# Reading an acidic helix: antibody design against a GNAT acetyltransferase

The residue to notice on this target is a leucine: one greasy side chain on a helix crowded with acids. An antibody that lands here must bury something oily while living among negative charges. The target is a GNAT family acetyltransferase from Oscillospiraceae, perhaps one domain of it.

Target sequence: MFDMQKLVYFTEGNRFAGSHSEGGGLIRYRVEPDRENEKLLAWCWHEDLCFERAKEKSEESFPLTQEGLDALVLWLQERFEEHT

That leucine is Leu74. Around it lie Glu67, Asp70, Glu78, Glu81 and Glu82, with Glu59 and Glu60 on a neighbouring strand.

The binder is an antibody Fv, with a heavy and a light chain, each numbered sequentially from its own first residue.

Starting antibody, heavy then light: VH: EVQLVESGPALVKPTQTLTLTCSFSGFSMSTSVVIASWIRQPPGKALEWLALILVLTISDYITYSSSLKTRLTISKDTSKSQVVLTMTNMDPVDTATYYCARNLFIAESFILNFALWGRGTLVTVSS VL: QPVLTQPPSASGTPGQRVTISCSGSSSNSGFGSVSWYQQVPGTAPKLLIYGDDKRASGVPDRFSGSKSATSASLAISGLQSEDEADYYCAAFGFNKRLYIVFGGGTKLTVL

The predicted pose of the binder on its target:
Amino acid sequence: MFDMQKLVYFTEGNRFAGSHSEGGGLIRYRVEPDRENEKLLAWCWHEDLCFERAKEKSEESFPLTQEGLDALVLWLQERFEEHT
Amino acid sequence: EVQLVESGPALVKPTQTLTLTCSFSGFSMSTSVVIASWIRQPPGKALEWLALILVLTISDYITYSSSLKTRLTISKDTSKSQVVLTMTNMDPVDTATYYCARNLFIAESFILNFALWGRGTLVTVSS
Amino acid sequence: QPVLTQPPSASGTPGQRVTISCSGSSSNSGFGSVSWYQQVPGTAPKLLIYGDDKRASGVPDRFSGSKSATSASLAISGLQSEDEADYYCAAFGFNKRLYIVFGGGTKLTVL
Repeated sequence: MFDMQKLVYFTEGNRFAGSHSEGGGLIRYRVEPDRENEKLLAWCWHEDLCFERAKEKSEESFPLTQEGLDALVLWLQERFEEHT
Repeated sequence: EVQLVESGPALVKPTQTLTLTCSFSGFSMSTSVVIASWIRQPPGKALEWLALILVLTISDYITYSSSLKTRLTISKDTSKSQVVLTMTNMDPVDTATYYCARNLFIAESFILNFALWGRGTLVTVSS
Repeated sequence: QPVLTQPPSASGTPGQRVTISCSGSSSNSGFGSVSWYQQVPGTAPKLLIYGDDKRASGVPDRFSGSKSATSASLAISGLQSEDEADYYCAAFGFNKRLYIVFGGGTKLTVL
């Protein structure tokens, strides 16, 4: 399972960064709340570089809700599986 | 109340392309997370999953049954709250009831399911 | 892609407990989250169990699910005549992409 914070972490305004590696594959990801627009903003990439240095990132947004957070985790899983 | 309604032709000739539409009511695809699937059932036979779409903001996630992937296309029309399935080169063995189904986000953790189903639409493939 | 195997039929009398098995294999691990569906002839399937053992809204507690590494089971206690239906398991998993597979279905007869 991907390391992820609970919804309240984001509704309180906190940002999160994580990574997952398995079988020689790597995904790194960043999640930020946009509380003004009630969104979760997400980025993921497969380079072993920090957010600022990585050059090929995938981006998505989700509702700032439990269903949005759940869909975000599913999105990370499919992005990882597609590259490995 | 959320409802799913399948629409499309009841009769298709062999080799033709089938287009089915699943219409959602009771919510907006632009503000809700939608995970939808097409599933078919030949008369008297088992359920068979065909395709899934996770509707996203930038790039939808789409996956197909491996045995049928070359014949299937799933897409969305957000303005109409619709998901569309296209299946090419229809054959009499493709005669089935076609269902659309949707995941319902239940409880605090994500668990995929087919909680919501349309009534289904029978498609007969015959000369 | 894993194959989910169900017995083609099962039977019981009113008040009894019946179980329906769902067995599978996977190239990399056990099959993923399992769900169970009831289909009364002429109707769409109805979700009974999701996440291996969680009942959907409105499903009586006499329906229960369980799962081990590569096998899952649906149990119906206090069997009633309206339980006569077809029952399908389904599994969600990943093999480069998300996949879903249904079992072959079990016709339950209430005697």

At the start, heavy Leu54, heavy Phe110 and light Phe94 all touch target Leu74. Heavy Thr57 hydrogen-bonds to Glu60 and Ser61, and light Arg97 forms a salt bridge with Glu82.

Nothing here was measured: structures and effects on binding are all computed. Each step below makes one or more swaps in the best design so far, called the reference. Try guessing each outcome before reading on.

## 1. Heavy L54E, S59G, F105W and F110W

Heavy Leu54 touches target Leu74, and Phe110 touches Asp70 and Leu74. Phe105 lies against Glu67 and Asp70, while Ser59 hydrogen-bonds to Glu60 through its backbone. All four change at once.

Predicted binding is greatly reduced, and the reference stays as it is. The modelled pose is too uncertain to read new contacts from. One likely contributor is L54E, which brings a negative charge to an already acidic surface, but the four swaps cannot be separated.

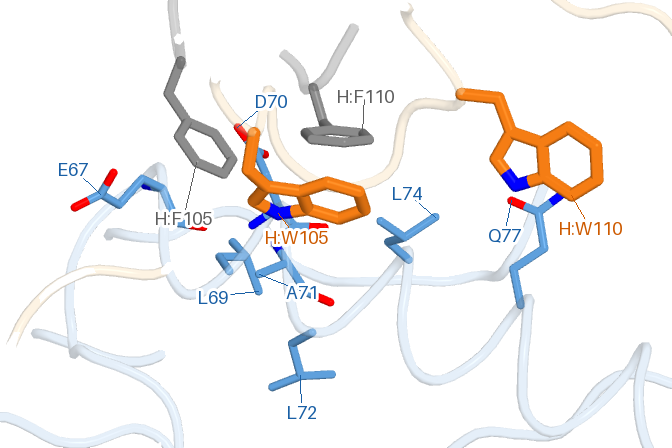
Heavy F110W and F105W laid onto the earlier design's pose, near target Asp70, Leu74 and Gln77, with the old side chains gray, the new ones orange and the target's residues blue. Here and below, any dashes link polar atoms that lie close in one sampled model; only those that persist from model to model count as bonds in the text.

## 2. Heavy F110H

This step changes one residue of the third heavy loop. Phe110 rests on target Asp70 and Leu74.

The swap is predicted to be strongly beneficial, and the design carrying His110 becomes the reference. His110 now meets target Met1. Nearby, heavy Phe105 gives up Glu67 and gains Leu74, and heavy Glu108 pairs with target Lys6. Perhaps the smaller ring at 110 leaves room on Leu74 for Phe105.

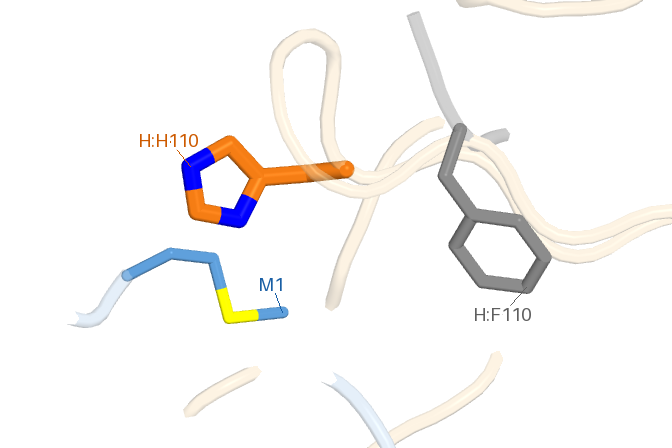
Heavy F110H beside target Met1, with the old binder laid onto the new pose.

## 3. Heavy F105M

Phe105 now covers target Asp70 and Leu74. Methionine is also hydrophobic, but flexible and without a ring.

The variant ranks lower, so Phe105 stays. Met105 reaches the same two residues, so the list of contacts does not explain the loss. The missing aromatic ring is a plausible cause.

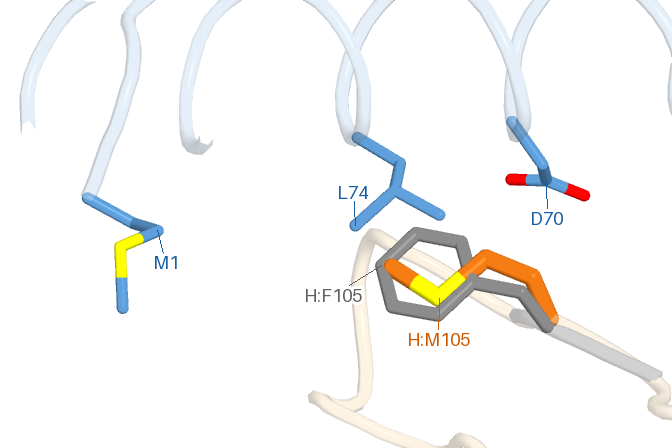
Heavy F105M near target Met1, Asp70 and Leu74.

## 4. Light Y99F

Light Tyr99 sits in the third light loop without a lasting contact to the target. The swap removes only its hydroxyl group.

Predicted binding is unchanged, and the reference is kept. Phe99 makes no lasting contact either, which fits a position where the target does not sense the hydroxyl.

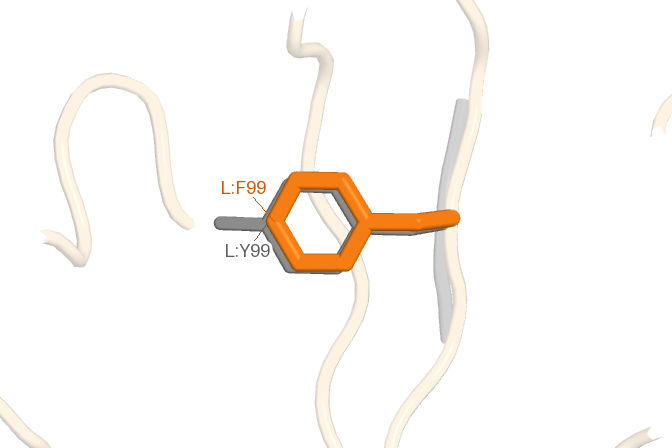
Light Y99F, with no target residue close enough to be drawn.

## 5. Heavy I106S

Heavy Ile106 only grazes target Asp70. Serine is smaller and polar.

This swap is predicted to be harmful, and the reference keeps Ile106. Ser106 still grazes Asp70, so the contacts say little. The lost hydrophobic bulk may matter more within the loop than against the target.

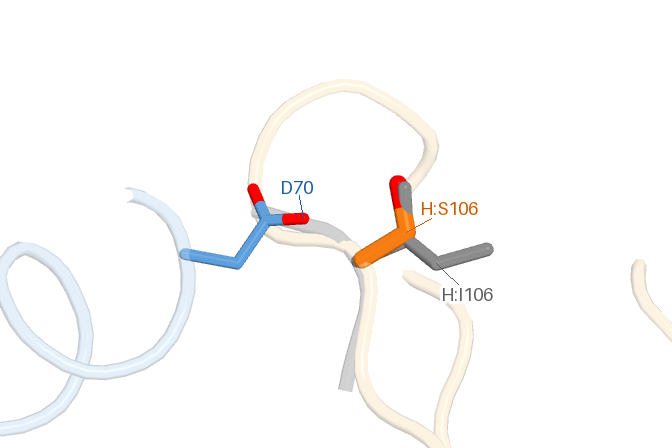
Heavy I106S near target Asp70.

## 6. Light L98R

Light Leu98 has no firm contact with the target. Arginine brings length and a positive charge to a strongly acidic neighbourhood.

Even so, the swap is expected to reduce affinity, and it is not carried forward. Arg98 touches Leu74, hydrogen-bonds to Gln77 and forms a salt bridge with Glu81, while light Phe94 loses its contact with Gln77. The new charge pair may not repay the disturbance around Phe94.

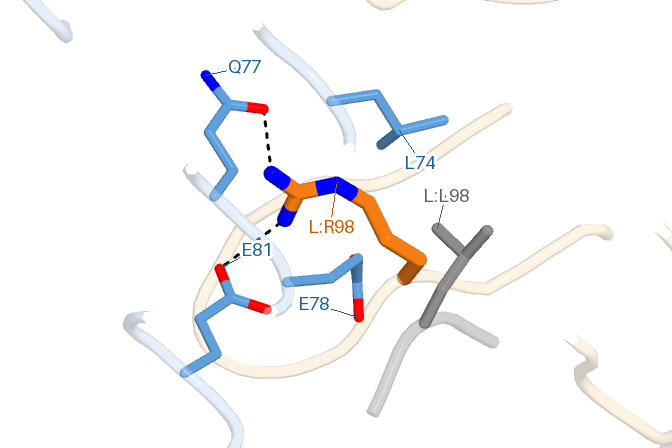
Light L98R among target Leu74, Gln77, Glu78 and Glu81.

## 7. Heavy S30L

Heavy Ser30, in the first heavy loop, lies at the fringe, with a passing touch on target Lys39.

The swap to leucine is predicted to be neutral, so the reference does not move. Leu30 loses even that touch, which suggests that this position contributes little.

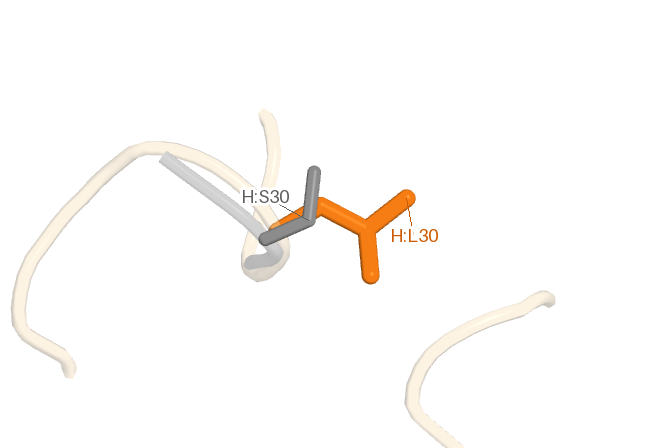
Heavy S30L, with no target residue close enough to be drawn.

## 8. Heavy S59Y, Y61H, F105W and A107F

Four heavy positions change. Ser59 hydrogen-bonds to target Glu60 through its backbone, Tyr61 lies on Glu78, and Phe105 covers Asp70 and Leu74. Ala107 touches Asp70 and Val73, with a backbone hydrogen bond to Asp70.

Together the swaps are predicted to be highly deleterious, and the reference stands. Tyr59 keeps its backbone bond, His61 adds a hydrogen bond to Glu78, and Trp105 gains one to the backbone of Asp70. Phe107 spreads over Met1, Phe2, Asp70 and Val73, but the backbone bond at 107 is gone. Exchanging tiny alanine for a large ring may force the loop to shift, though no single swap can be blamed.

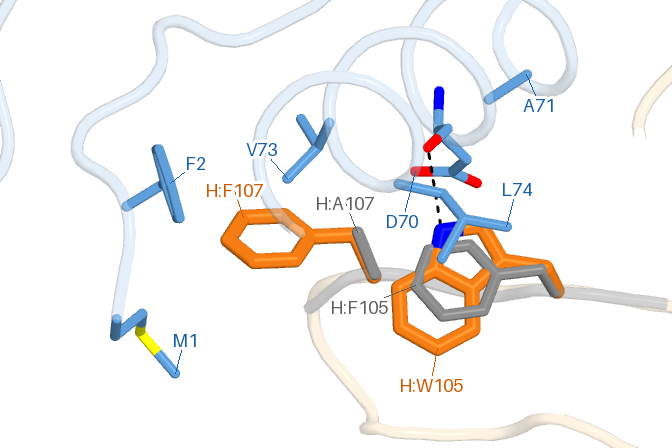
Heavy A107F and F105W near target Met1, Phe2, Asp70, Val73 and Leu74.

## 9. Heavy T31L, L54W, L56Y and I58Y

Here the second heavy loop takes on three large aromatics. Leu54 touches target Leu74. Leu56 covers Glu60, Phe62 and Trp75, and Ile58 lies along Glu59 and Glu60 with a backbone hydrogen bond to Glu60. Thr31 merely brushes Pro63.

The group ranks far lower than the reference, which is retained. Yet contacts grow: Trp54 adds Ala71, Tyr56 adds Glu78 with a hydrogen bond, and Tyr58 adds Ser61. Ser59 also gains a hydrogen bond to Glu60, while Leu31 loses Pro63 and the Glu108 to Lys6 salt bridge breaks. Crowding from so much added bulk is a reasonable suspicion.

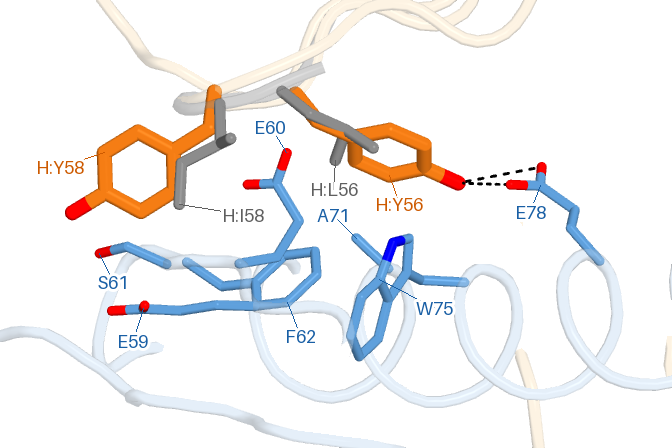
Heavy L56Y and I58Y near target Glu59, Glu60, Phe62, Trp75 and Glu78.

## 10. Heavy I58K, N103L, S109N and H110G

Ile58 still lies along target Glu59 and Glu60, and His110 touches Met1. Asn103 and Ser109 make no lasting contact.

Predicted binding is improved, and this four-swap design becomes the new reference. Lys58 keeps every contact of Ile58, and Gly110 only skims Met1. Thr57 gains a side-chain hydrogen bond to Glu60, whereas light Phe94 leaves Leu74 and the Glu108 to Lys6 salt bridge is lost. A positive lysine suits two glutamates in principle, but the swaps came together and the credit cannot be assigned.

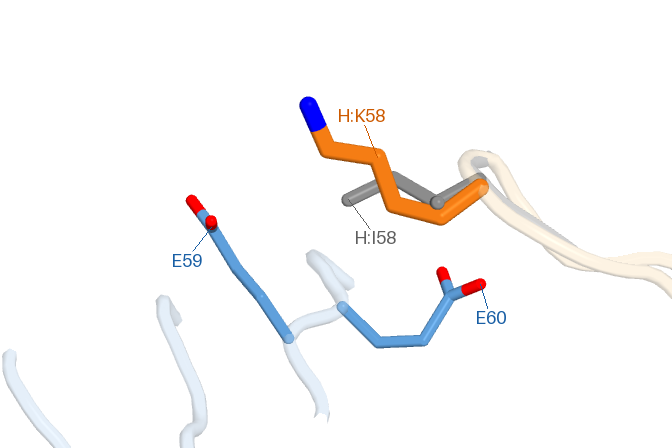
Heavy I58K beside target Glu59 and Glu60.

## 11. Heavy V33I, I35V and T57L, with light K96Y

Heavy Val33 nestles against target Pro63, Glu67 and Ala71, and Ile35 grazes Leu74. Thr57 hydrogen-bonds to Glu60 through its backbone, and to Glu60 and Ser61 through its side chain. Light Lys96 skims Glu81 and Glu82.

The combination is predicted to be severely harmful, and none of it is kept. Ile33 holds the same three residues, Val35 loses Leu74, and Tyr96 skims the same acids plus Thr84. Leu57 keeps its backbone bond and touches Ser61, but its side chain cannot hydrogen-bond, which probably contributes to the loss.

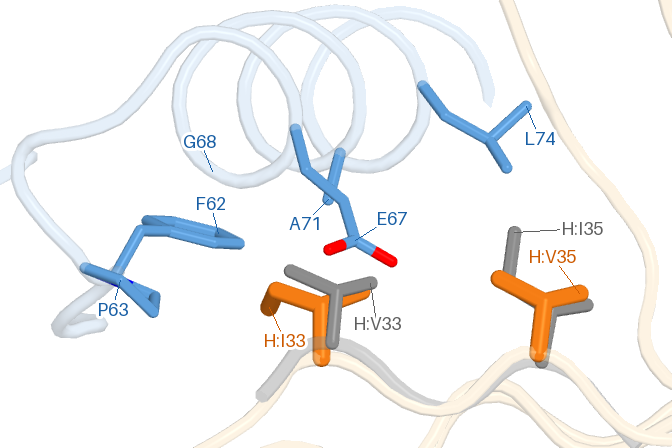
Heavy V33I and I35V near target Pro63, Glu67, Ala71 and Leu74.

## 12. Light F94L

Light Phe94 lies across target Gln77, Glu78 and Glu81. Leucine is hydrophobic too, but smaller and not aromatic.

The swap is expected to reduce affinity, so Phe94 remains in the reference. Leu94 touches only Glu81, although heavy Tyr61 gains a hydrogen bond to Glu78. The smaller side chain probably covers too little of the helix.

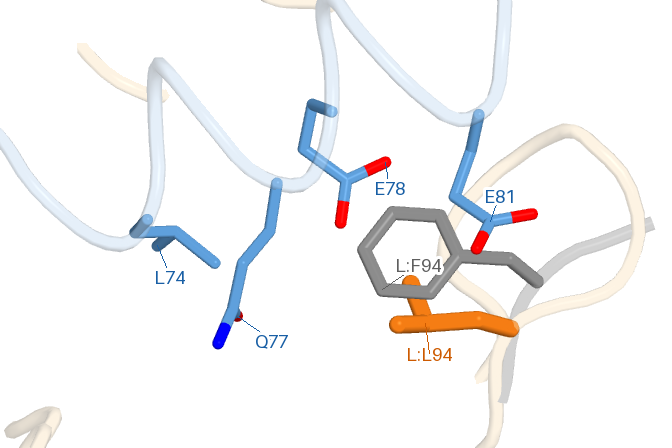
Light F94L near target Leu74, Gln77, Glu78 and Glu81.

## 13. Heavy K58I and G110F, with light G32K and N95K

Lys58 runs along target Glu59 and Glu60, and Gly110 skims Met1. Light Gly32 and Asn95 have no lasting contact.

Predicted binding stays about the same, and the reference is unchanged. Ile58 recovers all of Lys58's contacts, Phe110 reaches Gln77, and neither new light lysine finds a firm partner. Thr57 loses its side-chain bond to Glu60. Since Ile58 and Lys58 touch the same residues, the charge at 58 may count for little, unless the other swaps hide a cost.

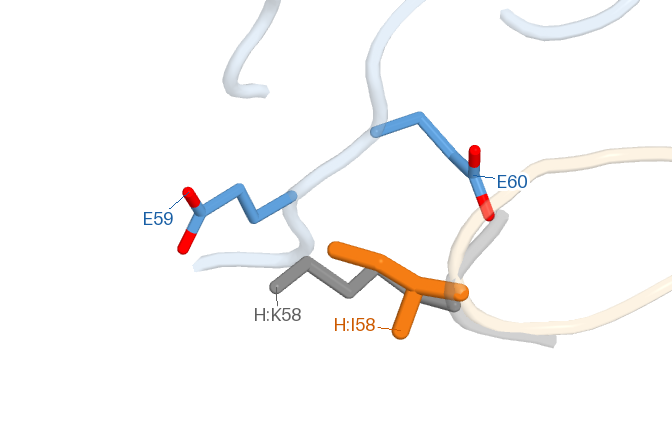
Heavy K58I beside target Glu59 and Glu60.

## 14. Light Y99F

This swap returns in the newer reference, where light Tyr99 still makes no lasting contact with the target.

It is again predicted to be harmless, without being a gain, and Tyr99 stays. Phe99 is equally remote, so the hydroxyl seems dispensable in both backgrounds.

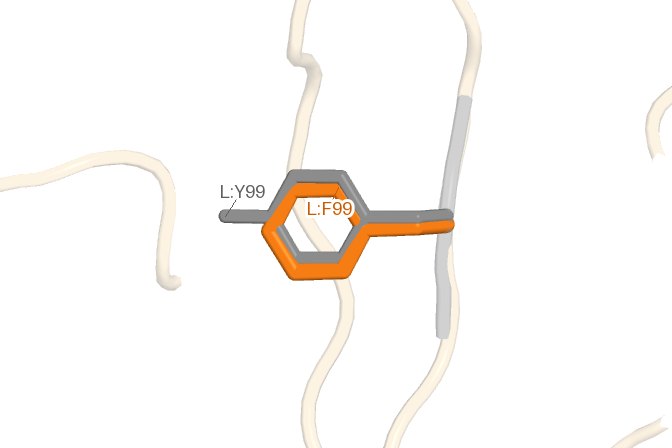
Light Y99F in the newer reference, with no target residue close enough to be drawn.

## 15. Heavy I106T

Heavy Ile106 still grazes target Asp70. Threonine is polar like serine, but bulkier.

The variant ranks level with the reference, which is kept. Thr106 also grazes Asp70, and light Lys96 settles on Thr84. Threonine's extra methyl group may explain why it fares better than serine did, though the two were tried in different backgrounds.

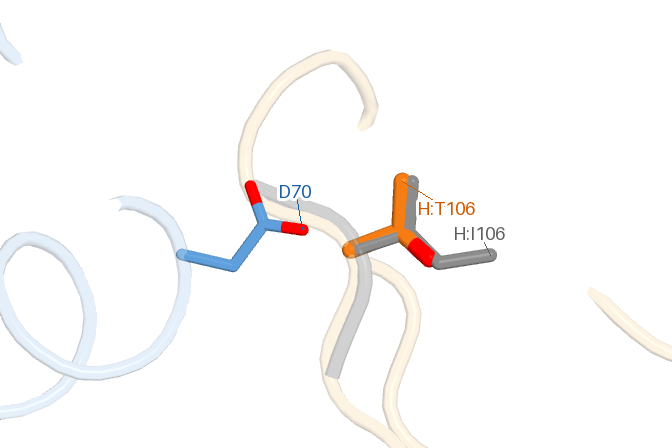
Heavy I106T near target Asp70.

## 16. Heavy L56Y, R102Y and I106E, with light F94H

Heavy Leu56 covers target Glu60 and Phe62, Arg102 forms a salt bridge with Glu67, and Ile106 grazes Asp70. Light Phe94 spans Gln77, Glu78 and Glu81.

Predicted binding falls steeply, and the reference holds. Tyr56 hydrogen-bonds to Lys39 and touches Phe62 and Pro63, but leaves Glu60. Tyr102 makes no lasting contact, Glu106 still grazes Asp70, and His94 keeps only Glu81. Thr57 also loses its side-chain bond to Glu60. Losing the positive charge opposite Glu67 is a likely part of the cost, but not a proven one.

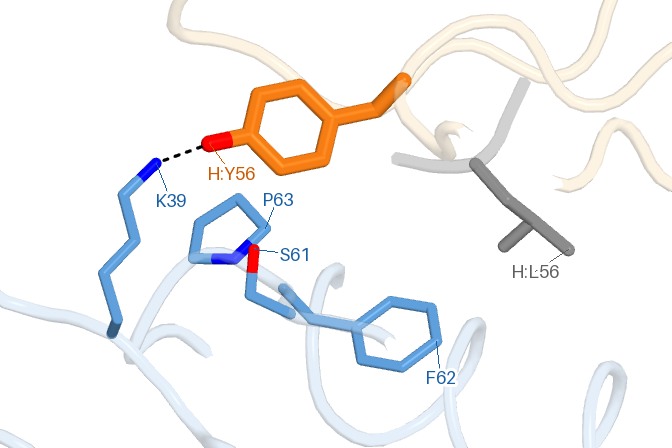
Heavy L56Y near target Lys39, Ser61, Phe62 and Pro63, with the old binder laid onto the new pose.

## 17. Heavy L56F and Y61V, with light F94W and L98I

Heavy Leu56 covers target Glu60 and Phe62, and Tyr61 lies on Glu78. Light Phe94 spans Gln77, Glu78 and Glu81, and Leu98 skims Leu74.

Taken together, the swaps are predicted to be deleterious, and the reference is not replaced. Phe56 adds Trp75, Trp94 adds Leu74, Val61 keeps Glu78, and Ile98 loses Leu74. Elsewhere Ile35 gains Leu74 and Ser59 a hydrogen bond to Glu60, while Val33 loses Glu67, Thr57 its side-chain bond to Glu60, and light Arg97 its salt bridge with Glu82. Those lost polar links may outweigh the larger greasy surface.

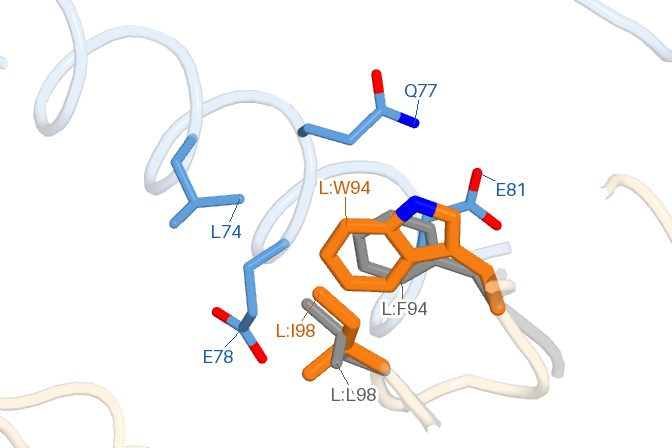
Light F94W and L98I near target Leu74, Gln77, Glu78 and Glu81.

## 18. Heavy G110F

Heavy Gly110 only skims target Met1. This swap tests phenylalanine there alone.

Predicted binding is essentially unchanged, and Gly110 stays. Phe110 rests on Met1 and Gln77, yet the added contact brings no predicted gain. Here Phe110 does not sit on Leu74, as it did at the start, which may be why it does no harm.

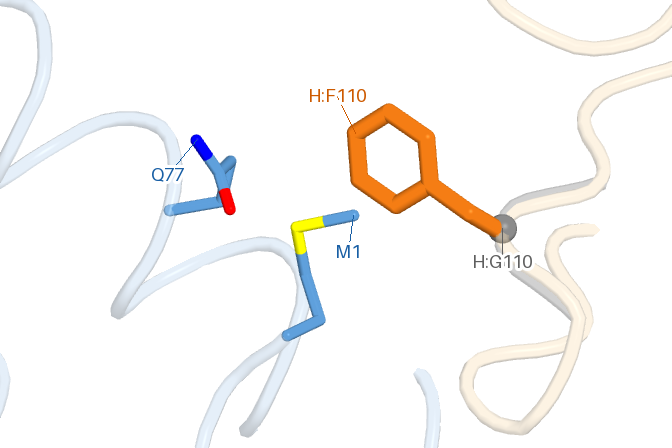
Heavy G110F near target Met1 and Gln77.

## The best design

The best design is the one from step 10. It differs from the start by heavy I58K, N103L, S109N and F110G, and its predicted binding is far better.

Best antibody, heavy then light: VH: EVQLVESGPALVKPTQTLTLTCSFSGFSMSTSVVIASWIRQPPGKALEWLALILVLTKSDYITYSSSLKTRLTISKDTSKSQVVLTMTNMDPVDTATYYCARLLFIAENGILNFALWGRGTLVTVSS VL: QPVLTQPPSASGTPGQRVTISCSGSSSNSGFGSVSWYQQVPGTAPKLLIYGDDKRASGVPDRFSGSKSATSASLAISGLQSEDEADYYCAAFGFNKRLYIVFGGGTKLTVL

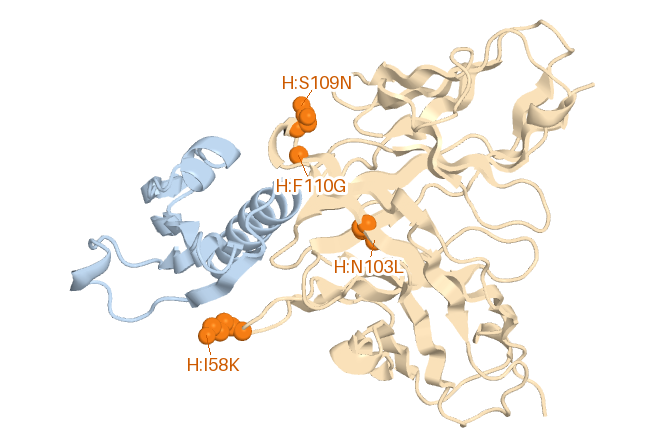
The whole final complex, with the target pale blue, the binder pale orange, and the side chains that differ from the start as orange spheres.

## What this target wants from a binder

The predictions favor hydrophobic side chains of the right size around Leu74. Heavy Phe105 is the clearest case: methionine alone ranks lower, and tryptophan appears only in groups that fail. Light Phe94 is similar, since leucine alone is worse, and histidine and tryptophan sit in losing groups. Heavy Leu54 and Leu56 also look best left alone, though their replacements were never tested singly.

The acids call for polar and positive partners already well placed: heavy Thr57 at Glu60 and Ser61, heavy Arg102 at Glu67, and light Arg97 at Glu82. Extra positive charge is no sure gain, as light L98R shows. At heavy 58, lysine and isoleucine appear interchangeable, but only grouped swaps say so.

Heavy 110 depends on its surroundings. Histidine is a large predicted gain over the starting phenylalanine, yet phenylalanine is neutral in the later reference. Heavy 106 accepts threonine but not, in the earlier background, serine. Heavy Ser30 and light Tyr99 offer little to work with.

What to avoid, with the doubt that grouped swaps leave, is crowding the heavy loops with large aromatics, putting acids beside acids, and giving up a polar link for more greasy surface. More contacts do not by themselves mean better predicted binding.